The target is lysozyme from Faecalibacterium prausnitzii.

Target sequence: MSSLLDLANSEFEYEGQASYDRKQNLLQQLRLLTSTRKGSVPLDRDLGLDFSFVDRPIGVVRSLYAAQITEAISKYIPSLKIVEIKWSGGADGHFYPRVVVSDAG

Starting nanobody, numbered sequentially along the chain: QVQLVESGGGSVQAGGSLRLSCAASGVVSNIIMMGWFRQAPGKQREFVAAIIVGAPLTYYADSVKGRFTITRDNAKNTMYLQMDSLKPEDTAVYYCNAMRKESPHSRRHYWGQGTQVTVSS

This is the structural model for those sequences.
Amino acid sequence: MSSLLDLANSEFEYEGQASYDRKQNLLQQLRLLTSTRKGSVPLDRDLGLDFSFVDRPIGVVRSLYAAQITEAISKYIPSLKIVEIKWSGGADGHFYPRVVVSDAG
Amino acid sequence: QVQLVESGGGSVQAGGSLRLSCAASGVVSNIIMMGWFRQAPGKQREFVAAIIVGAPLTYYADSVKGRFTITRDNAKNTMYLQMDSLKPEDTAVYYCNAMRKESPHSRRHYWGQGTQVTVSS
């Protein structure tokens, strides 16, 4: 059984010149975005992520996650862009992403 | 509403190279991901590679990593798969796939008709 919580607990890195306080605010927004299940906020059902695909082959899971988080950041945190997603394997069937973002410009 | 047309398949000897193309037409706005899958006779379709629209992100199956390179020309809505160091086990029908966001809550996958790649020893 895949660990759905690892996708919801994505790690984030910020590459930029923002102040400490702004960096922490951006990281908090990112954590909220990835820990919110899509459809769970009644007034904005597009907010959050959909993890229904976590039992598919790993290449498909990674690509679907990447597409979804790219779209979500573009919509909800448009001041950022994704530079890279690094993937770490831990325990069997346990994967988590580390998302590197920068200012969109 | 999205049409995908693959090209570039053919026969090569092991160690050779091929470049596949997939042209997307029709309603191509809101395509958020494109990719390649393949299916050998008697086997299930398997993931090969994907590219994300809107971010510099690509993904590969372990069996092709380091040998295949996926790229996209955003202006032409065309995706490419450069296949180097081909092996007989790469023999398959290769299918182009695109995922389009149809509405805030709906994503749909579109598929091409496939192109044959044959690698002989």

Every structure and binding outcome here comes from prediction, and none has been measured.

## Variant 1: Leu57Trp

Leu57, in the binder's CDR2, packs against the target's strand residues Ile82, Glu84 and Ile85. With Leu57Trp, predicted binding suffers badly. The model finds no reliable pose, perhaps because a rigid indole cannot fit where leucine meets the strand. The starting sequence remains the working design.

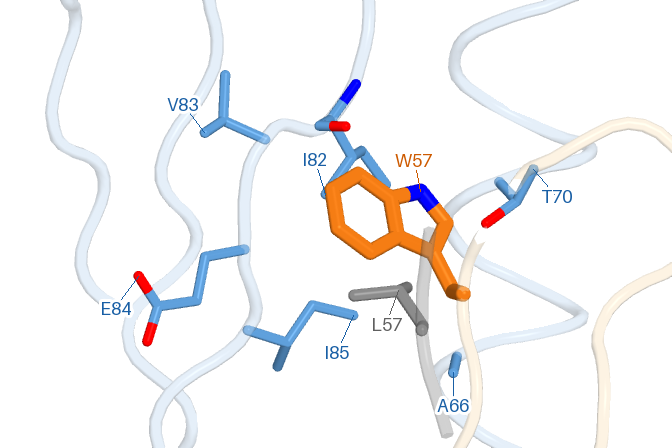
Leu57Trp beside target Ala66, Thr70 and Ile82 to Ile85, with the old side chain in gray, the new one in orange and target residues in blue. Throughout, dashed lines are the polar contacts of just the one model drawn; a bond that most other predictions lack is treated as absent in the text.

## Variant 2: Ala55Leu

Nearby in CDR2, Ala55 rests on Thr70 of a target helix. Ala55Leu is predicted to be strongly affinity-reducing. No dependable complex emerges, which suggests there is room for little more than a methyl group. Alanine stays.

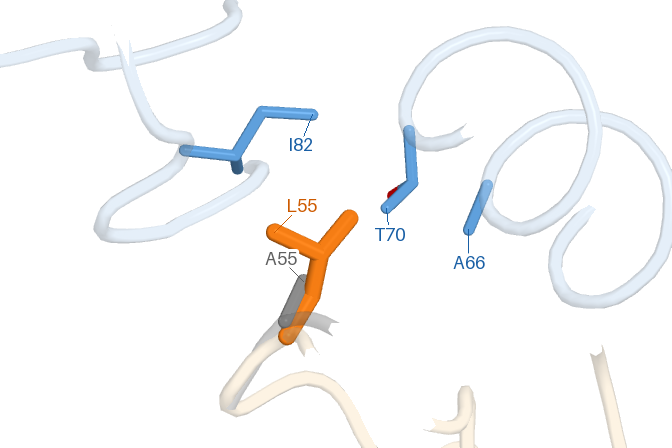
Ala55Leu, overlaid on the earlier design's pose, with target Ala66, Thr70 and Ile82.

## Variant 3: Tyr59Arg

The binder's Tyr59, also in CDR2, lies against the target's helical Arg62, Ser63 and Ala66. Swapping in arginine is expected to leave a much weaker binder. The docking becomes uncertain, plausibly because a flat packing surface is lost and a positive charge arrives beside Arg62. Tyrosine is kept.

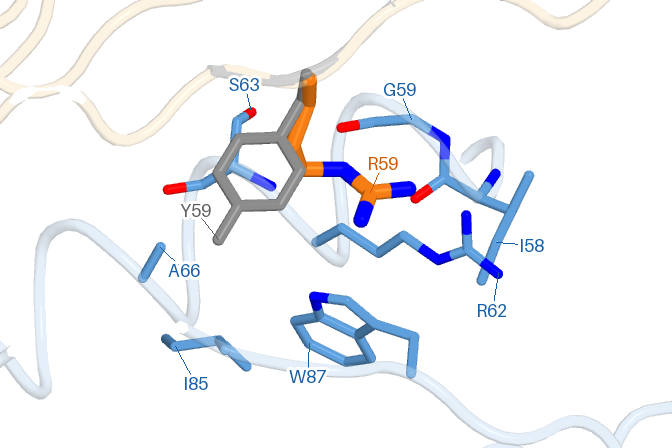
Tyr59Arg, overlaid on the earlier design's pose, with target residues including Arg62, Ser63 and Ala66.

## Variant 4: Pro56Val

Pro56 in CDR2 touches the target's Val83. On changing it to valine, modelled binding falls sharply, and no trustworthy pose remains. Valine is also small and nonpolar, so the likelier loss is proline's restraint on the loop backbone. The substitution is dropped.

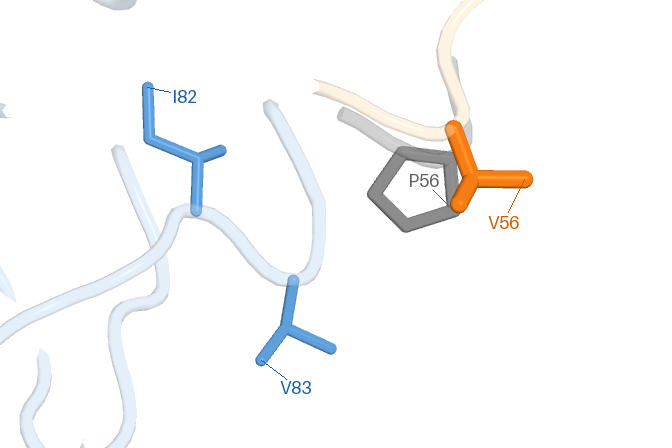
Pro56Val with target Ile82 and Val83.

## Variant 5: Ile52Leu

Ile52 in CDR2 sits on the target helix at Ala66, Ala67 and Thr70. The prediction for Ile52Leu is a large loss of affinity, with the binder no longer confidently placed. These residues are isomers, so shape probably matters: isoleucine branches at the beta carbon, leucine one carbon farther out. Isoleucine stays.

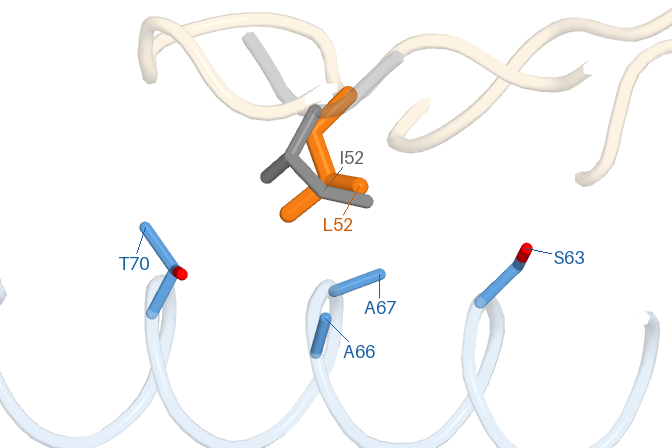
Ile52Leu with target Ser63, Ala66, Ala67 and Thr70.

## Variant 6: His109Ile

His109, in the binder's CDR3, only grazes the target's Leu64. Putting isoleucine here yields a far weaker predicted binder, with no convincing pose. So faint a contact does not explain the loss. The working design is unchanged.

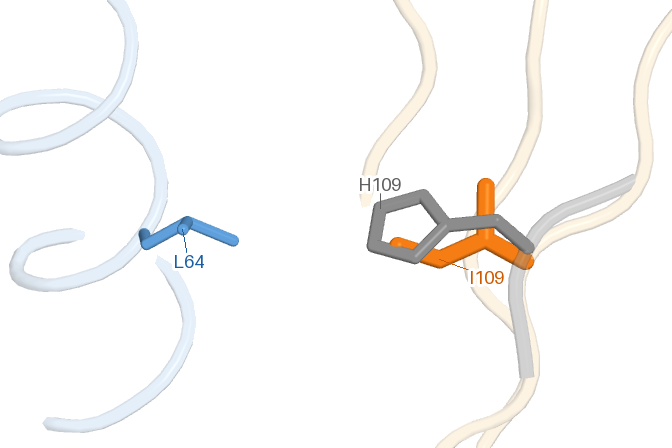
His109Ile, overlaid on the earlier design's pose, with target Leu64.

## Variant 7: Met99Tyr

Met99 in CDR3 packs against the target's helical Leu64. With Met99Tyr, predicted binding improves. Tyrosine keeps that contact, and the binder's Ile32 now reaches target Glu71. A broad, rigid ring may cover the leucine better than flexible methionine does. This variant becomes the working design.

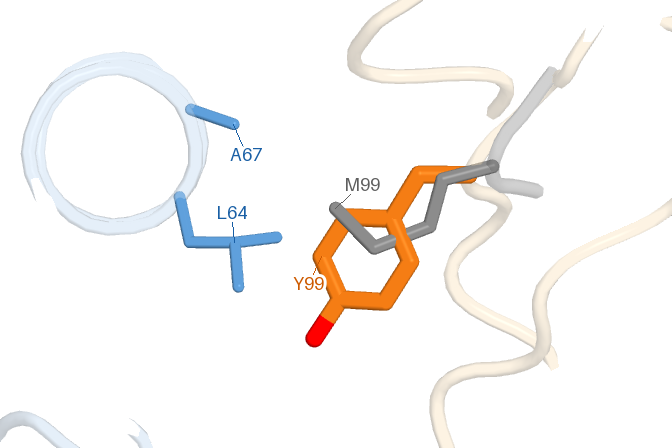
Met99Tyr with target Leu64 and Ala67.

## Variant 8: Ile52Leu with Tyr99 present

In the working design, Ile52 touches target Ser63 as well as Ala66, Ala67 and Thr70. Here Ile52Leu is again computed to be strongly affinity-reducing. The pose is unreliable, so Tyr99 apparently cannot compensate for the changed shape. Isoleucine is retained.

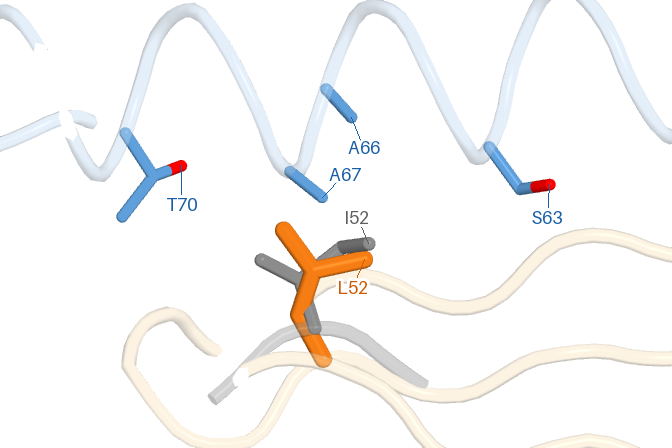
Ile52Leu in the Tyr99 background, with target Ser63, Ala66, Ala67 and Thr70.

## Variant 9: Met33Val

Met33 in CDR1 lies on the target's Ser63 and Ala67. Swapping in valine is expected to leave a weaker binder. Val33 merely brushes those residues and Leu64, while the binder's Ile32 loses target Glu71 and its Lys101 moves away from target Lys75. Valine is probably too short to reach the helix well. Methionine stays.

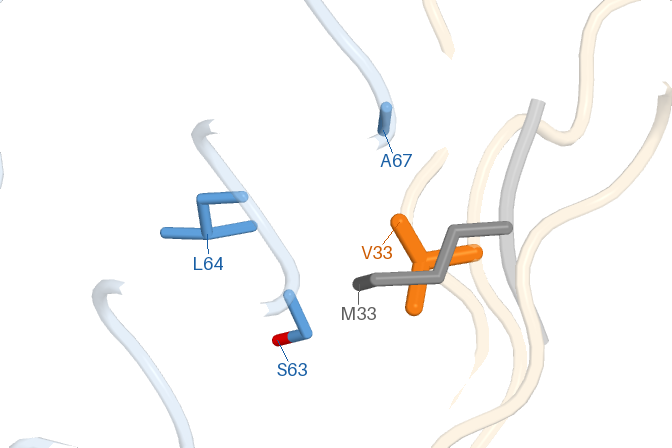
Met33Val with target Ser63, Leu64 and Ala67.

## Variant 10: Tyr99Asp

The binder's Tyr99 covers target Leu64. With aspartate in its place, modelled binding suffers greatly. Asp99 hardly reaches the leucine, binder Ile32 leaves target Glu71, and binder Arg107 loses its salt bridge to target Asp46. A short, charged side chain seems a poor partner for this nonpolar spot. Tyrosine is kept.

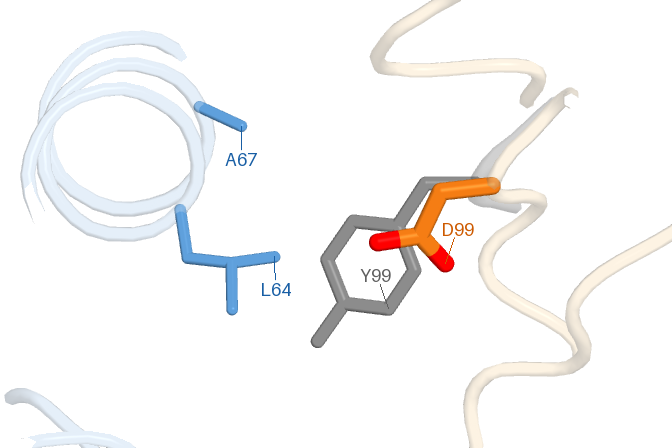
Tyr99Asp with target Leu64 and Ala67.

## Variant 11: Ile32Leu

Ile32 in CDR1 packs on the target's Ala67 and Glu71. Ile32Leu is predicted to be affinity-enhancing. Leucine holds Glu71 but gives up Ala67, so the contacts alone do not account for the gain. Leu32 joins Tyr99 in the working design.

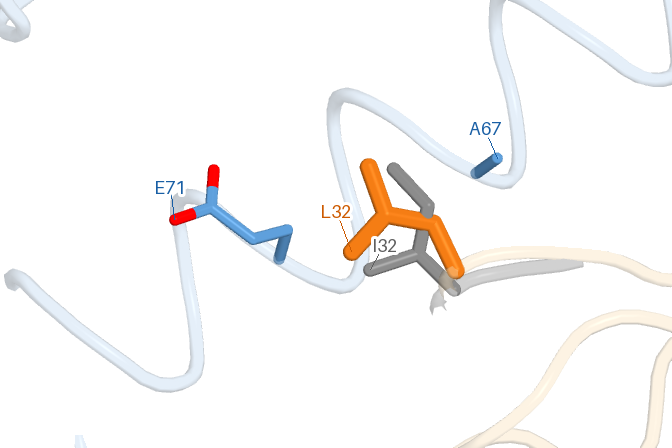
Ile32Leu with target Ala67 and Glu71.

## Variant 12: Arg107Tyr

Arg107 in CDR3 forms salt bridges with the target's Asp46 and Glu71, but sits near the like charge of target Lys38. Swapping in tyrosine gives a stronger predicted binder.

Tyr107 hydrogen-bonds to Lys38 and packs against it and the target's Asp50 and Gln68. Elsewhere, binder Tyr99 gains a hydrogen bond to Gln68, Leu32 regains target Ala67, and binder Lys101 comes near Lys38. Exposed salt bridges often contribute little because water competes for the charges, so the new packing and hydrogen bonds may outweigh them. Tyr107 enters the working design.

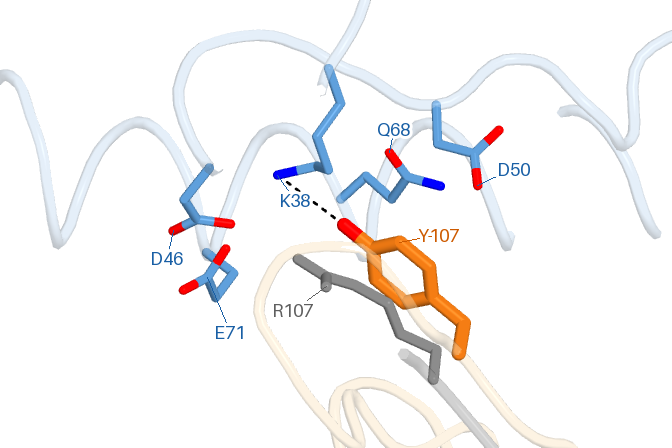
Arg107Tyr with target Lys38, Asp46, Asp50, Gln68 and Glu71.

## Variant 13: Ile52Phe

The binder's Ile52 still spans target Ser63, Ala66, Ala67 and Thr70. With Ile52Phe, predicted binding drops steeply. The complex cannot be modelled with confidence, probably because the ring overfills a close-fitting site. The substitution is set aside.

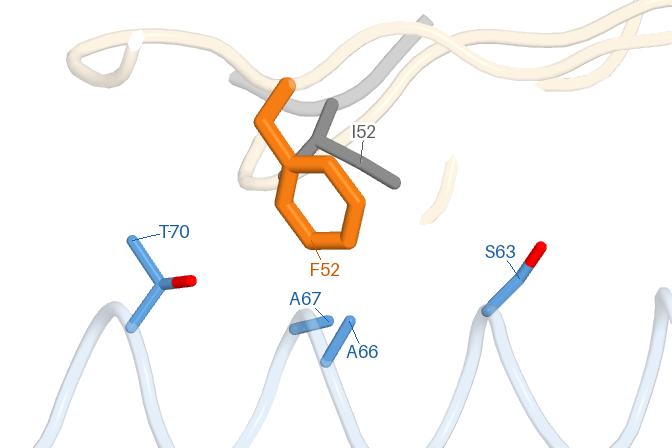
Ile52Phe with target Ser63, Ala66, Ala67 and Thr70.

## Variant 14: Ala50Thr

Ala50 in CDR2 makes only glancing contact with the target's Ser63. Ala50Thr is computed to be roughly affinity-neutral. Threonine packs on Ser63 and hydrogen-bonds to it, but the binder's Ile52 loses that same serine. The gain and loss may cancel, and the working design keeps alanine.

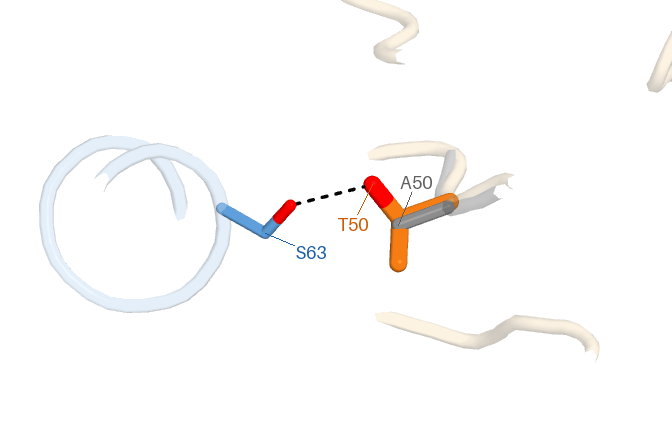
Ala50Thr with target Ser63.

## Variant 15: Met33Leu

The binder's Met33 now contacts target Ser63 and Leu64. Swapping in leucine is expected to leave about as good a binder. Leu33 packs on Ser63 and Ala67, while binder Ile52 loses Ser63. Leucine seems to have the reach that valine lacks, but offers no clear advantage, so methionine remains.

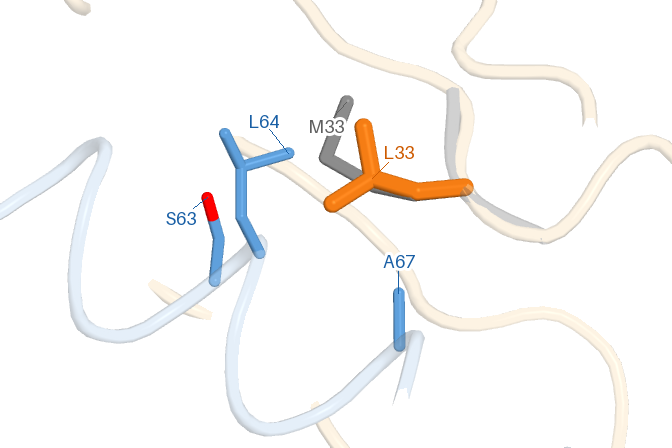
Met33Leu with target Ser63, Leu64 and Ala67.

## Variant 16: Lys101Phe

Lys101 in CDR3 forms salt bridges with target Asp46 and Glu71 and packs on the latter, despite the target's nearby Lys38 and Lys75. With Lys101Phe, modelled binding suffers heavily. The ring packs on Lys38 and Asp46, but the salt bridges vanish, as does a hydrogen bond from binder His105 to the backbone of target Arg45. With Arg107 already replaced, this lysine may be especially important for balancing those acidic residues. It stays.

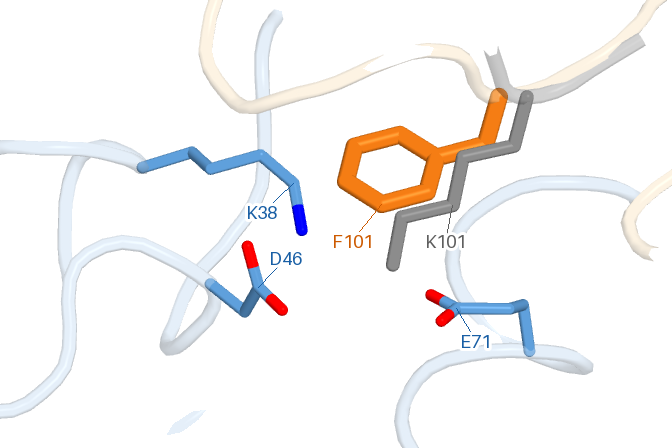
Lys101Phe with target Lys38, Asp46 and Glu71.

## Variant 17: Ile52Thr

Threonine shares the beta branch of the binder's Ile52, which packs on target Ser63, Ala66, Ala67 and Thr70. Ile52Thr is predicted to be strongly affinity-reducing. Thr52 retains only the alanines. Binder Met33 picks up Ala67, but Ala55 loses target Thr70 and Leu57 loses target Glu84. Branching alone seems insufficient: isoleucine's length and nonpolar surface probably help seat CDR2. The working design stands.

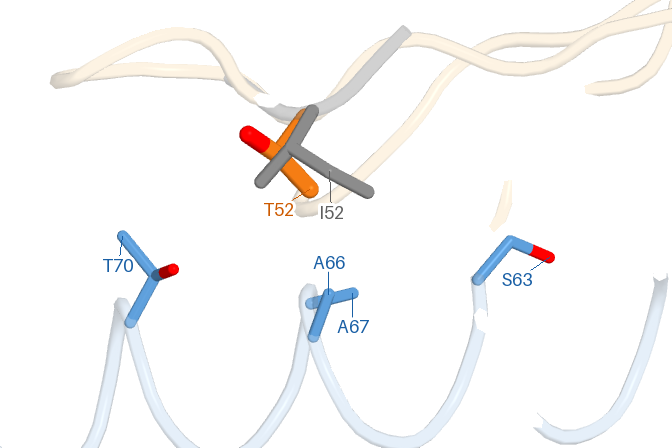
Ile52Thr with target Ser63, Ala66, Ala67 and Thr70.

## What the target wants

The best design overall carries Ile32Leu, Met99Tyr and Arg107Tyr. It has a confidently modelled interface and is predicted to bind far better than the starting nanobody.

Final sequence: QVQLVESGGGSVQAGGSLRLSCAASGVVSNILMMGWFRQAPGKQREFVAAIIVGAPLTYYADSVKGRFTITRDNAKNTMYLQMDSLKPEDTAVYYCNAYRKESPHSYRHYWGQGTQVTVSS

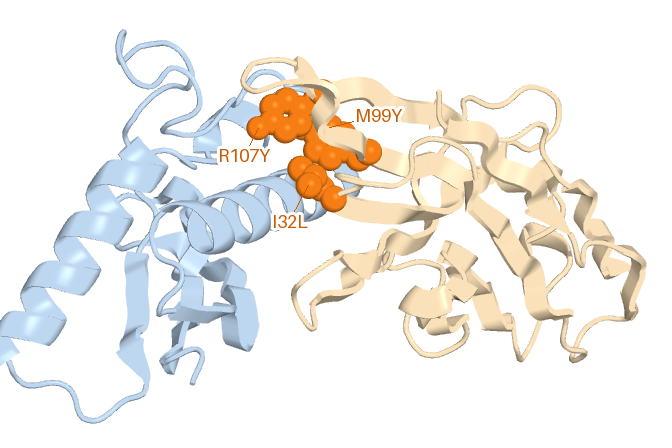
The final complex, with the target in pale blue, the binder in pale orange and the side chains that differ from the start as orange spheres.

The predictions favor close, largely nonpolar packing along the target helix from Gly59 to Glu71. The binder's framework Phe37 and Phe47 cover target Val60, and CDR2 fits the helix and neighboring strand. That loop does best with isoleucine at 52, a small alanine at 55, proline at 56, leucine at 57 and tyrosine at 59. In CDR1, leucine is preferred at 32, and position 33 needs the reach of methionine or leucine.

In CDR3, the predictions favor tyrosine at 99 over target Leu64, a neutral, hydrogen-bonding tyrosine at 107 beside target Lys38, and a positive lysine at 101 for target Asp46 and Glu71. His109 is worth keeping, and in the final model it packs on target Leu64 and hydrogen-bonds to target Arg56.

On the binder, the predictions argue against extra bulk at 52, 55 or 57, shorter side chains at 33 or 52, a charge in place of Tyr59 or Tyr99, and loss of the charge at 101. Even a conservative change such as Ile52Leu deserves caution, since this surface appears to select for shape as much as for chemistry.